# Substitutions in a minibinder against a Tox-PAAR-like domain-containing protein

The target is a Tox-PAAR-like domain-containing protein, possibly just one domain of it.

Target sequence: MADDYLARKQSGWLVISTLPDVCKTPLGPVFVPVPYPVVAFLQESEKEISSVRANGHPVVVYNQSLVPTTEGDQPGTGTGLKSGTVGGKCYPKAHSKSVRAGKHPVLRHGDDFWMNGR

Starting binder: SESEAERRRRERLIAKAARLQKKYAKKGYTIEPVAMRPGKSTFKLRDKNGNVVEVAADDPDADPNID

Predicted structure:
């Protein structure tokens, strides 16, 4: 697997989606649903295996690594209609079937994540 | 703590995500959340009929020429 395609704790790596988080958002005395585009930054990921690196950066691993915060829906303080949260955690969902960092499978460009919780 | 340059980069990336969502949602396409490498790349996404199509994603680190 080419190192350029291994998901890792590095600036420029994202979790991206075309699906908005629709959140209840204050408008005076009421809340209204507002669609928010959301993204997460793998530079902010946690719980990597620090000794296993691609291009000098720890790789993201399945069943351990996470991104603590989804970005973009923070103004929707009434929380997401589907997600039930705002700025929730992101977790690896898909993974390589063959390549591991230690005991944990790695992720590649295009592998799925959960955003805003599972 | 986040530097001003990193804050501006974060804002640009959020704006790019917003543009992608709007562009492809209008066409009935979706991308479930996925890891995306920096630089020019392609994504596979599903249209409303379930067909897989491949699209280009612009490099979020490049000086944006808004598509």
């Amino acid at each position: 697997m080419a190192d350029d395609y291994l998901a890792r704790k590095q600036s420029g790596w994202l979790v991206i989606s075309t699906l908005p988080d629709v959140c209840k958002t204050p408008l005076g005395p009421v809340f209204v649903p507002v669609p928010y585009p959301v993204v997460a930054f793998l530079q902010e990921s946690e719980k990597e295996i620090s000794s296993v690196r691609a291009n000098g950066h720890p790789v993201v691993v399945y069943n351990q690594s996470l991104v603590p915060t989804t970005e973009g829906d923070q103004p929707g303080t009434g929380t997401g209609l589907k997600s039930g949260t705002v700025g929730g955690k992101c977790y690896p969902k898909a993974h390589s079937k063959s390549v591991r960092a230690g005991k944990h499978p790695v992720l590649r460009h295009g592998d799925d994540f959960w955003m805003n919780g599972r | 703590s986040e530097s001003e340059a990193e804050r501006r980069r974060r804002e640009r990336l959020i704006a790019k995500a917003a543009r992608l969502q709007k562009k492809y949602a209008k066409k009935g396409y979706t991308i479930e959340p996925v890891a995306m490498r920096p630089g020019k790349s392609t994504f596979k996404l599903r249209d409303k009929n379930g067909n897989v199509v491949e699209v280009a994603a612009d490099d979020p680190d490049a000086d944006p020429n808004i598509d």

Every structure and binding effect described here is a computational prediction, not a measurement.

## 1. R10->F/P33->L/R37->M

Introducing R10->F/P33->L/R37->M into the starting binder is predicted to lower binding sharply. Originally, binder R10 forms salt bridges with target E44 and E71, binder P33 rests on target F113 and M115, and binder R37 hydrogen-bonds to the target D4 backbone. Phenylalanine and methionine cannot supply those polar interactions, but the variant has no reliable pose to confirm a cause.

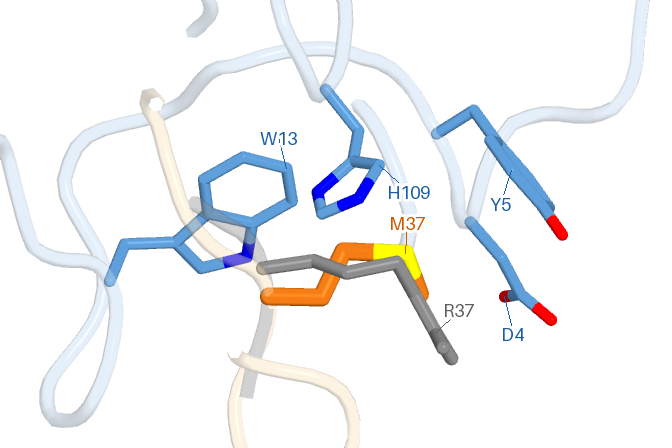
Binder R37->M with target D4, Y5, W13 and H109, the old side chain in gray, the new one in orange and target residues in blue. In every panel, a dashed line is a polar contact in that particular model; the text follows the consensus of the predictions, so the two can differ.

## 2. L13->Y/M36->G/F43->H

In the presence of L13->Y/M36->G/F43->H, predicted binding appears greatly diminished. The original binder residues together cover a hydrophobic patch made of target L14, I16 and F41. Removing one side chain and making the others more polar plausibly spoils that cover, though the model cannot place this variant with confidence.

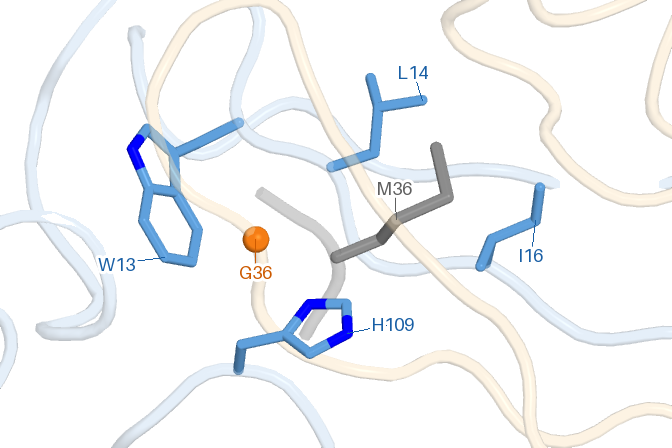
Binder M36->G, laid onto the earlier pose, with target W13, L14, I16 and H109.

## 3. I31->S/V34->R/D61->I

The model says I31->S/V34->R/D61->I weakens the interface. Binder S31 keeps some hydrogen bonding through its backbone but loses isoleucine's packing and backbone pairing with target T18. Binder R34 adds a salt bridge to target D112, while binder position 61 has no lasting contact either way. The new charge pair apparently does not make up for what is lost.

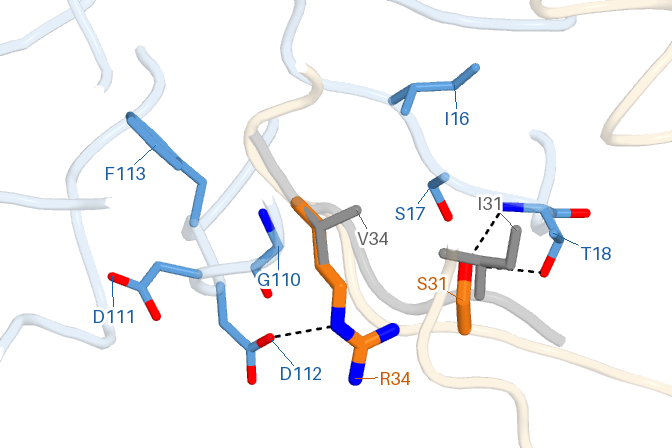
Binder V34->R/I31->S with target I16 to T18 and G110 to F113.

## 4. R9->V/E32->K/A35->G

It would seem that R9->V/E32->K/A35->G leaves predicted affinity much lower. Beforehand, binder R9 hydrogen-bonds to target S11, binder E32 only grazes the surface, and binder A35 pairs its backbone with target G110 and D111. Valine has no polar side chain and glycine may loosen the loop, but without a dependable pose these remain guesses.

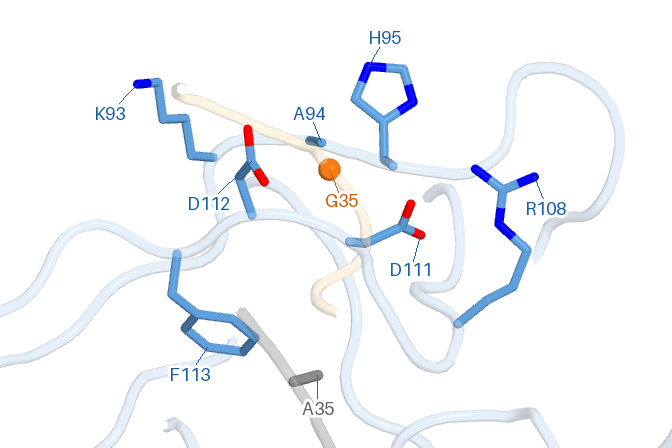
Binder A35->G, laid onto the earlier pose, with target residues including D111, D112 and F113.

## 5. Y24->N

Our model suggests that Y24->N severely hinders recognition of the target. Binder Y24, in the first helix, only brushes target T18, so its contacts do not explain why the variant has no convincing pose. The aromatic ring may support the binder's own fold, and asparagine is also a poor helix former.

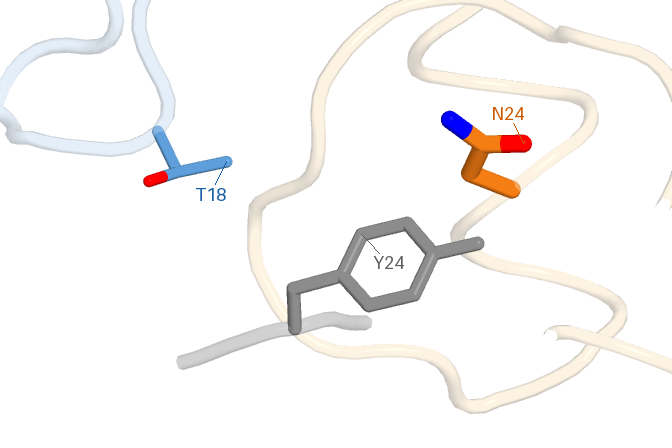
Binder Y24->N, laid onto the earlier pose, with target T18.

## 6. L13->P

Introducing L13->P is expected to raise binding. In the binder's first helix, leucine touches target L14 and F41, and proline extends this to target V39. Nearby, binder I14 gains packing against target P37 and binder K16 against target I16, although polar links to target S11, E44 and S17 disappear.

Proline usually disturbs a helix, so a local adjustment may be seating this one better on the hydrophobic patch. This variant becomes the best design so far.

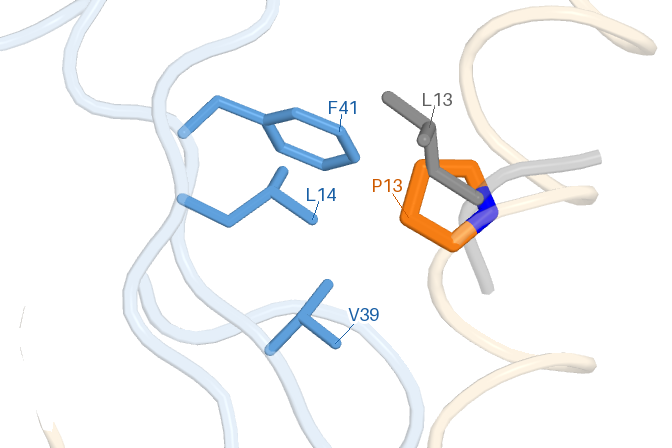
Binder L13->P with target L14, V39 and F41.

## 7. A17->K/E32->K/R37->M

With A17->K/E32->K/R37->M added to the P13 design, modelled binding appears far weaker. Binder A17 sits against target I16, where a long, charged lysine may fit badly. Binder E32 is peripheral, and methionine cannot reproduce the hydrogen bond from binder R37 to target D4. No trustworthy pose emerges to help separate these effects.

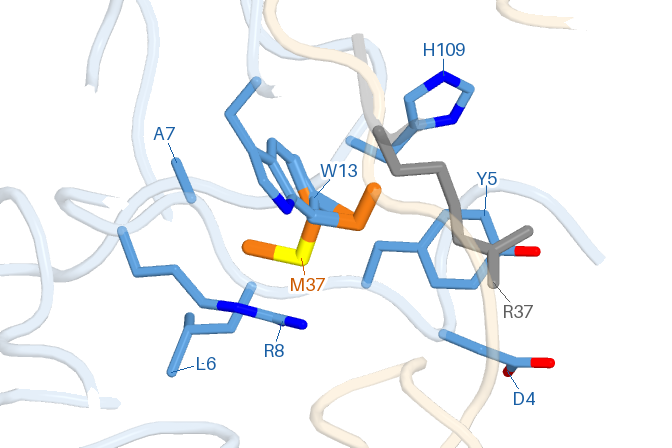
Binder R37->M with target D4 to R8, W13 and H109.

## 8. P13->L/M36->K/R37->P

The model says P13->L/M36->K/R37->P greatly weakens the interface. Binder L13 retains only target F41. Binder K36 keeps its backbone pairing but stops packing against target L14 and H109, and binder P37 gives up the hydrogen bonds to target D4 and H109. Helix and loop both lose contacts, so no single substitution takes the blame.

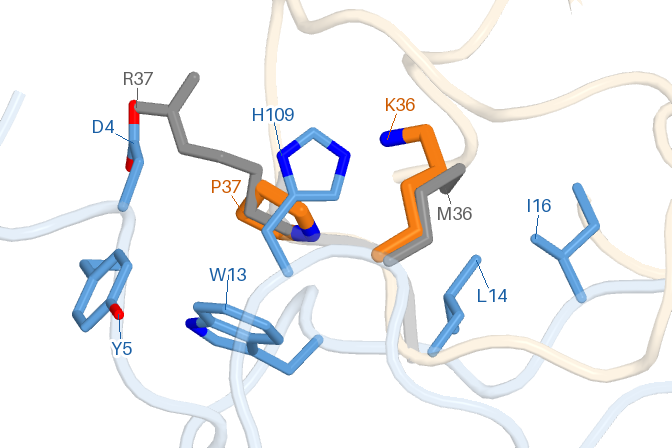
Binder R37->P/M36->K with target D4, Y5, W13, L14, I16 and H109.

## 9. Y29->F/R37->Q/F43->L

It would seem that Y29->F/R37->Q/F43->L leaves computed affinity lower. Binder Q37 preserves arginine's hydrogen bonds but no longer lies against target Y5. Binder strand positions 29 and 43 have little contact before or after, yet binder I31 loses its backbone pairing with target T18. Either loss could matter.

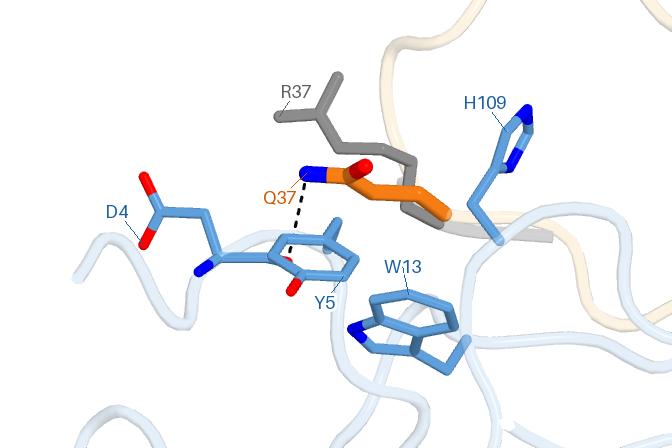
Binder R37->Q with target D4, Y5, W13 and H109.

## 10. D63->E

Our model suggests that D63->E has essentially no effect on recognition. This binder loop position keeps its negative charge and makes no persistent target contact with either side chain. A salt bridge appears between binder R46 and target D112 without a clear benefit. The P13 design, still carrying D63, remains the best design so far.

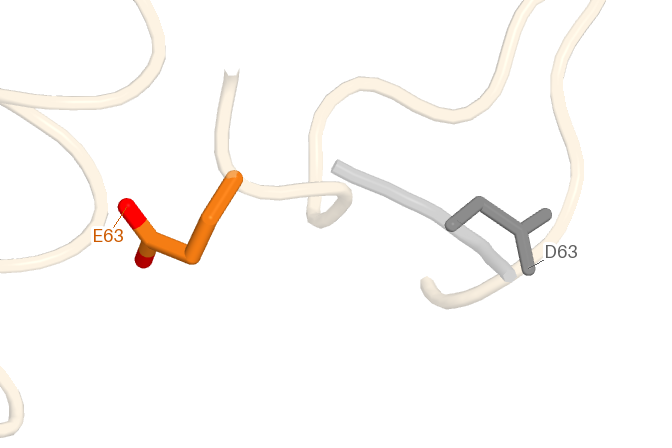
Binder D63->E, the old binder laid onto the new pose, with no target residue close enough to draw.

## 11. M36->S

Introducing M36->S is predicted to lower binding substantially. Binder S36 still pairs its backbone with target L14, but methionine's packing against target L14, I16 and H109 is gone. Since this is the only substitution, it suggests that backbone pairing is not enough here and that a long, nonpolar side chain matters.

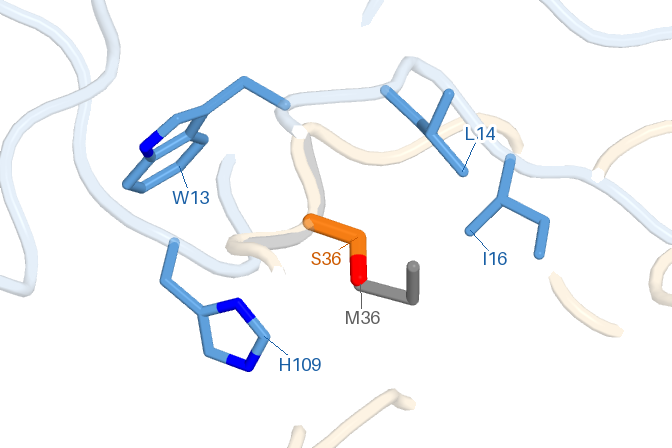
Binder M36->S with target W13, L14, I16 and H109.

## 12. V34->W/A35->R/R37->V

In the presence of V34->W/A35->R/R37->V, predicted binding appears severely diminished. Binder V34 and A35 are compact residues lying along target G110 to F113. Bulky replacements may push that loop away, and valine lacks the reach of binder R37 toward target D4. The new pose is too uncertain to check.

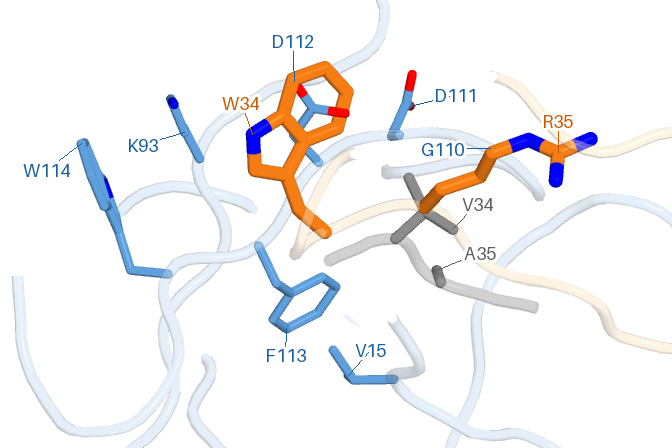
Binder V34->W/A35->R, laid onto the earlier pose, with target V15, K93 and G110 to W114.

## 13. P13->F

The model says P13->F weakens the interface considerably. Binder F13 touches target L14 and F41 but not V39, and the neighbouring contacts with target P37 and I16 that came with proline vanish. A larger hydrophobic side chain does not help here, perhaps because it changes how the helix settles.

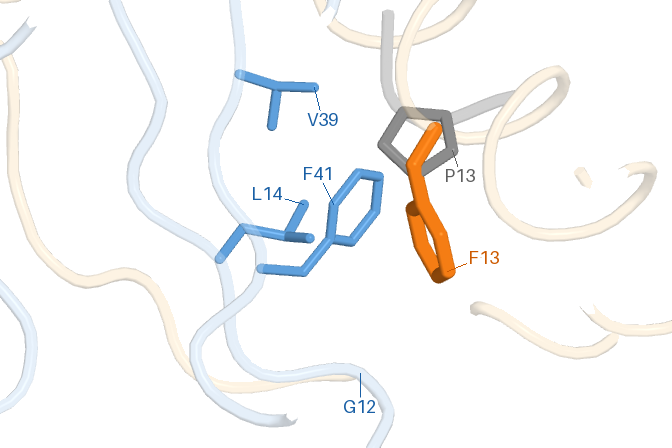
Binder P13->F with target G12, L14, V39 and F41.

## 14. R10->E/V34->A/R46->M

It would seem that R10->E/V34->A/R46->M leaves expected affinity far lower. Binder R10 forms a salt bridge with target E71, which glutamate could turn into repulsion. Alanine offers less surface than binder V34 to target G110 through D112, and replacing binder R46 removes a positive charge near target D112. The variant finds no reliable placement.

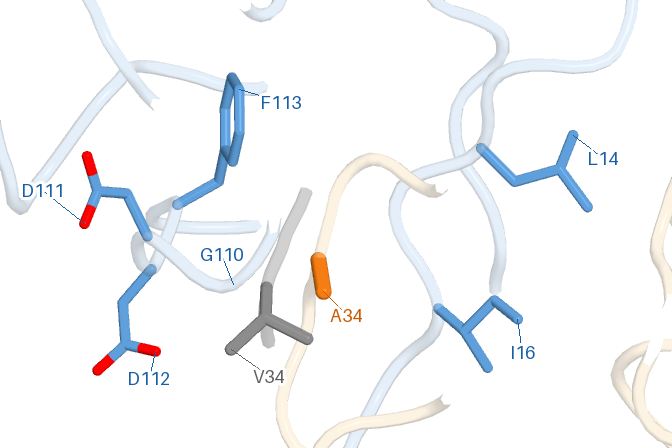
Binder V34->A with target L14, I16 and G110 to F113.

## 15. P13->L/I31->V/D63->E

Our model suggests that P13->L/I31->V/D63->E enhances recognition. The restored binder L13 now meets target I16 instead of L14, V39 and F41. Binder V31 loses isoleucine's steady contacts with target S17 and T18, and binder E63 has none. Meanwhile, binder E6 gains a hydrogen bond to target S11, and binder R9 to the target G12 backbone.

The helix seems to have shifted. Earlier, leucine fares worse than proline and D63->E alone is neutral, which hints at I31->V or the combination, but nothing isolates the valine. All three substitutions carry forward in the best design so far.

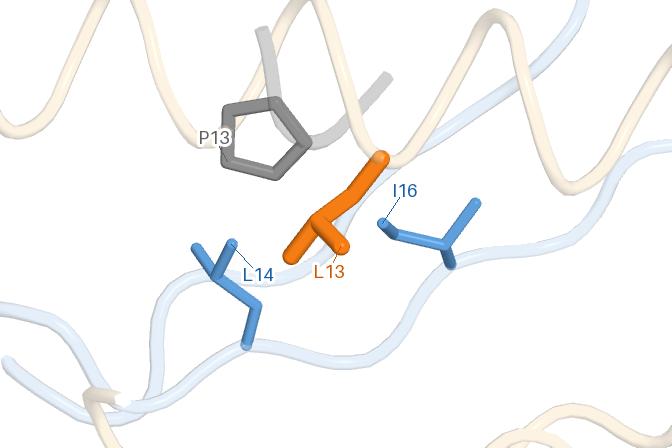
Binder P13->L, the old binder laid onto the new pose, with target L14 and I16.

## 16. R10->L/A35->R/R46->S

Introducing R10->L/A35->R/R46->S is expected to lower binding steeply. By now, binder R10 lies across target L14, V39 and F41, binder A35 nestles against target W13 and F113, and binder R46 forms a salt bridge with target D112. Crowding at the alanine and loss of that bridge are plausible causes, though no credible pose shows them.

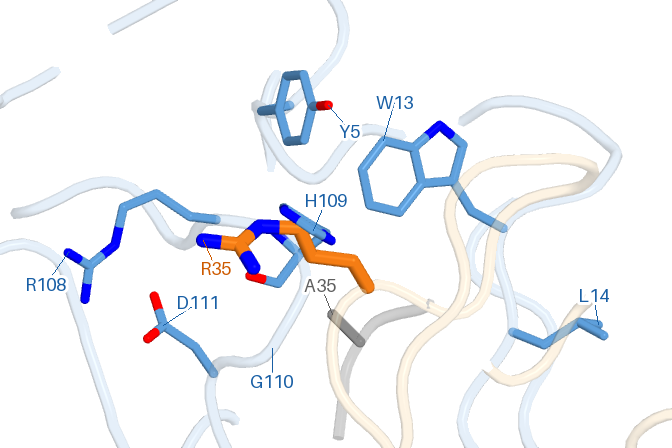
Binder A35->R, laid onto the earlier pose, with target Y5, W13, L14 and R108 to D111.

## 17. R10->M/I14->Y/A35->G

In the presence of R10->M/I14->Y/A35->G, computed binding appears much diminished. Binder I14 fits against target I16 and P37, while binder R10 covers the adjoining hydrophobic surface. Tyrosine may be too large there, and glycine removes the methyl group near target W13 and F113. The variant's own contacts cannot be established.

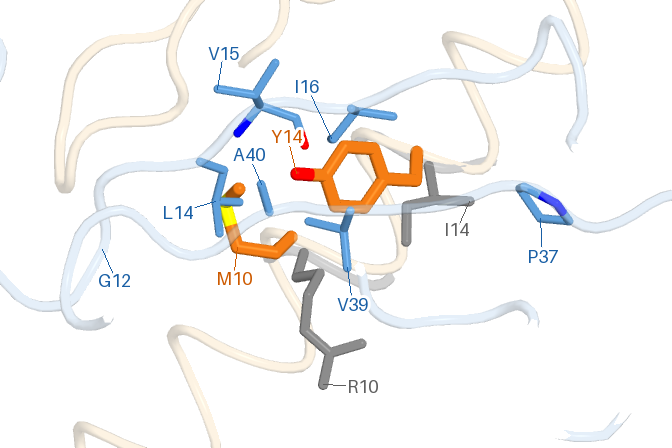
Binder I14->Y/R10->M, laid onto the earlier pose, with target residues including L14, I16, P37 and V39.

## 18. E32->H/P33->T/R37->P

The model says E32->H/P33->T/R37->P strongly weakens the interface. Binder H32 replaces a like-charge approach to target D112 with a hydrogen bond, and binder T33 retains proline's contacts. However, binder P37 loses target D4 and Y5, and packing at target S11 and L19 also goes. Those losses may outweigh the relieved repulsion.

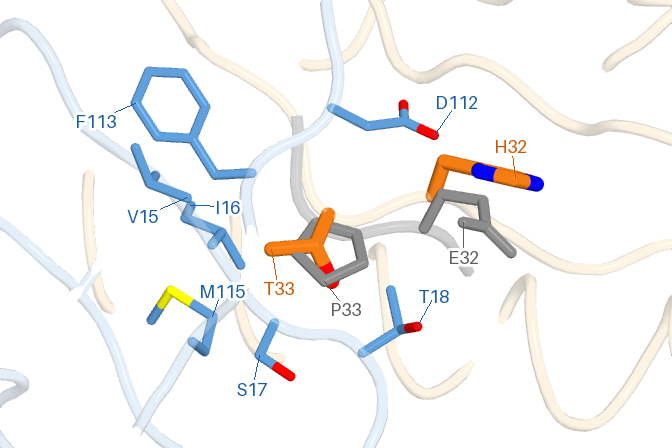
Binder P33->T/E32->H with target V15 to T18, D112, F113 and M115.

## The best design and what this target wants

Variant 15 is the overall best, with a confidently modelled interface and far better predicted binding than the start. Because binder position 13 returns to leucine, the net change is just I31->V/D63->E.

Final binder: SESEAERRRRERLIAKAARLQKKYAKKGYTVEPVAMRPGKSTFKLRDKNGNVVEVAADDPDAEPNID

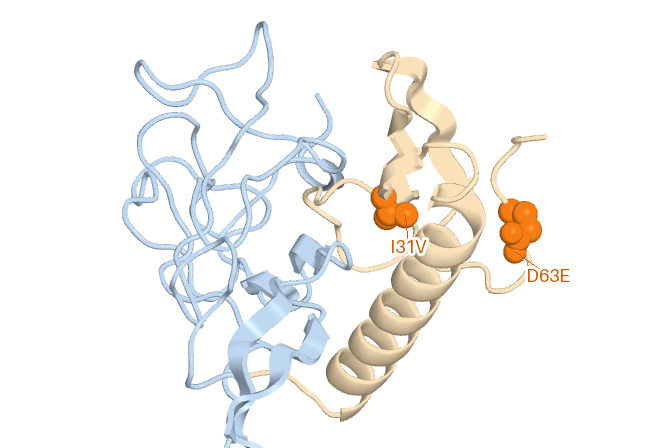
The final complex, with the target pale blue, the binder pale orange and side chains that differ from the start as orange spheres.

The predictions favor a binder loop, positions 33 to 38, that pairs its backbone with target L14, G110, D111 and F113. Compact binder residues P33, V34 and A35 appear to suit that close approach, while the long binder R37 reaches target D4, Y5, W13 and H109. These preferences come from combined substitutions. Methionine over serine at binder position 36 is tested directly, although the final pose retains only its backbone contact.

On the binder helix, the predictions favor R10, L13 and I14 covering target L14, I16, P37, V39 and F41, with polar binder E6 and R9 beside target S11 and G12. Proline can also work at binder position 13. On the second strand, positively charged binder K44 and R46 complement target D112.

The clearest binder substitutions to avoid are Y24->N, M36->S and phenylalanine at position 13. More tentatively, the predictions disfavor replacing binder R10, V34 or R37, or putting glycine or arginine at binder position 35.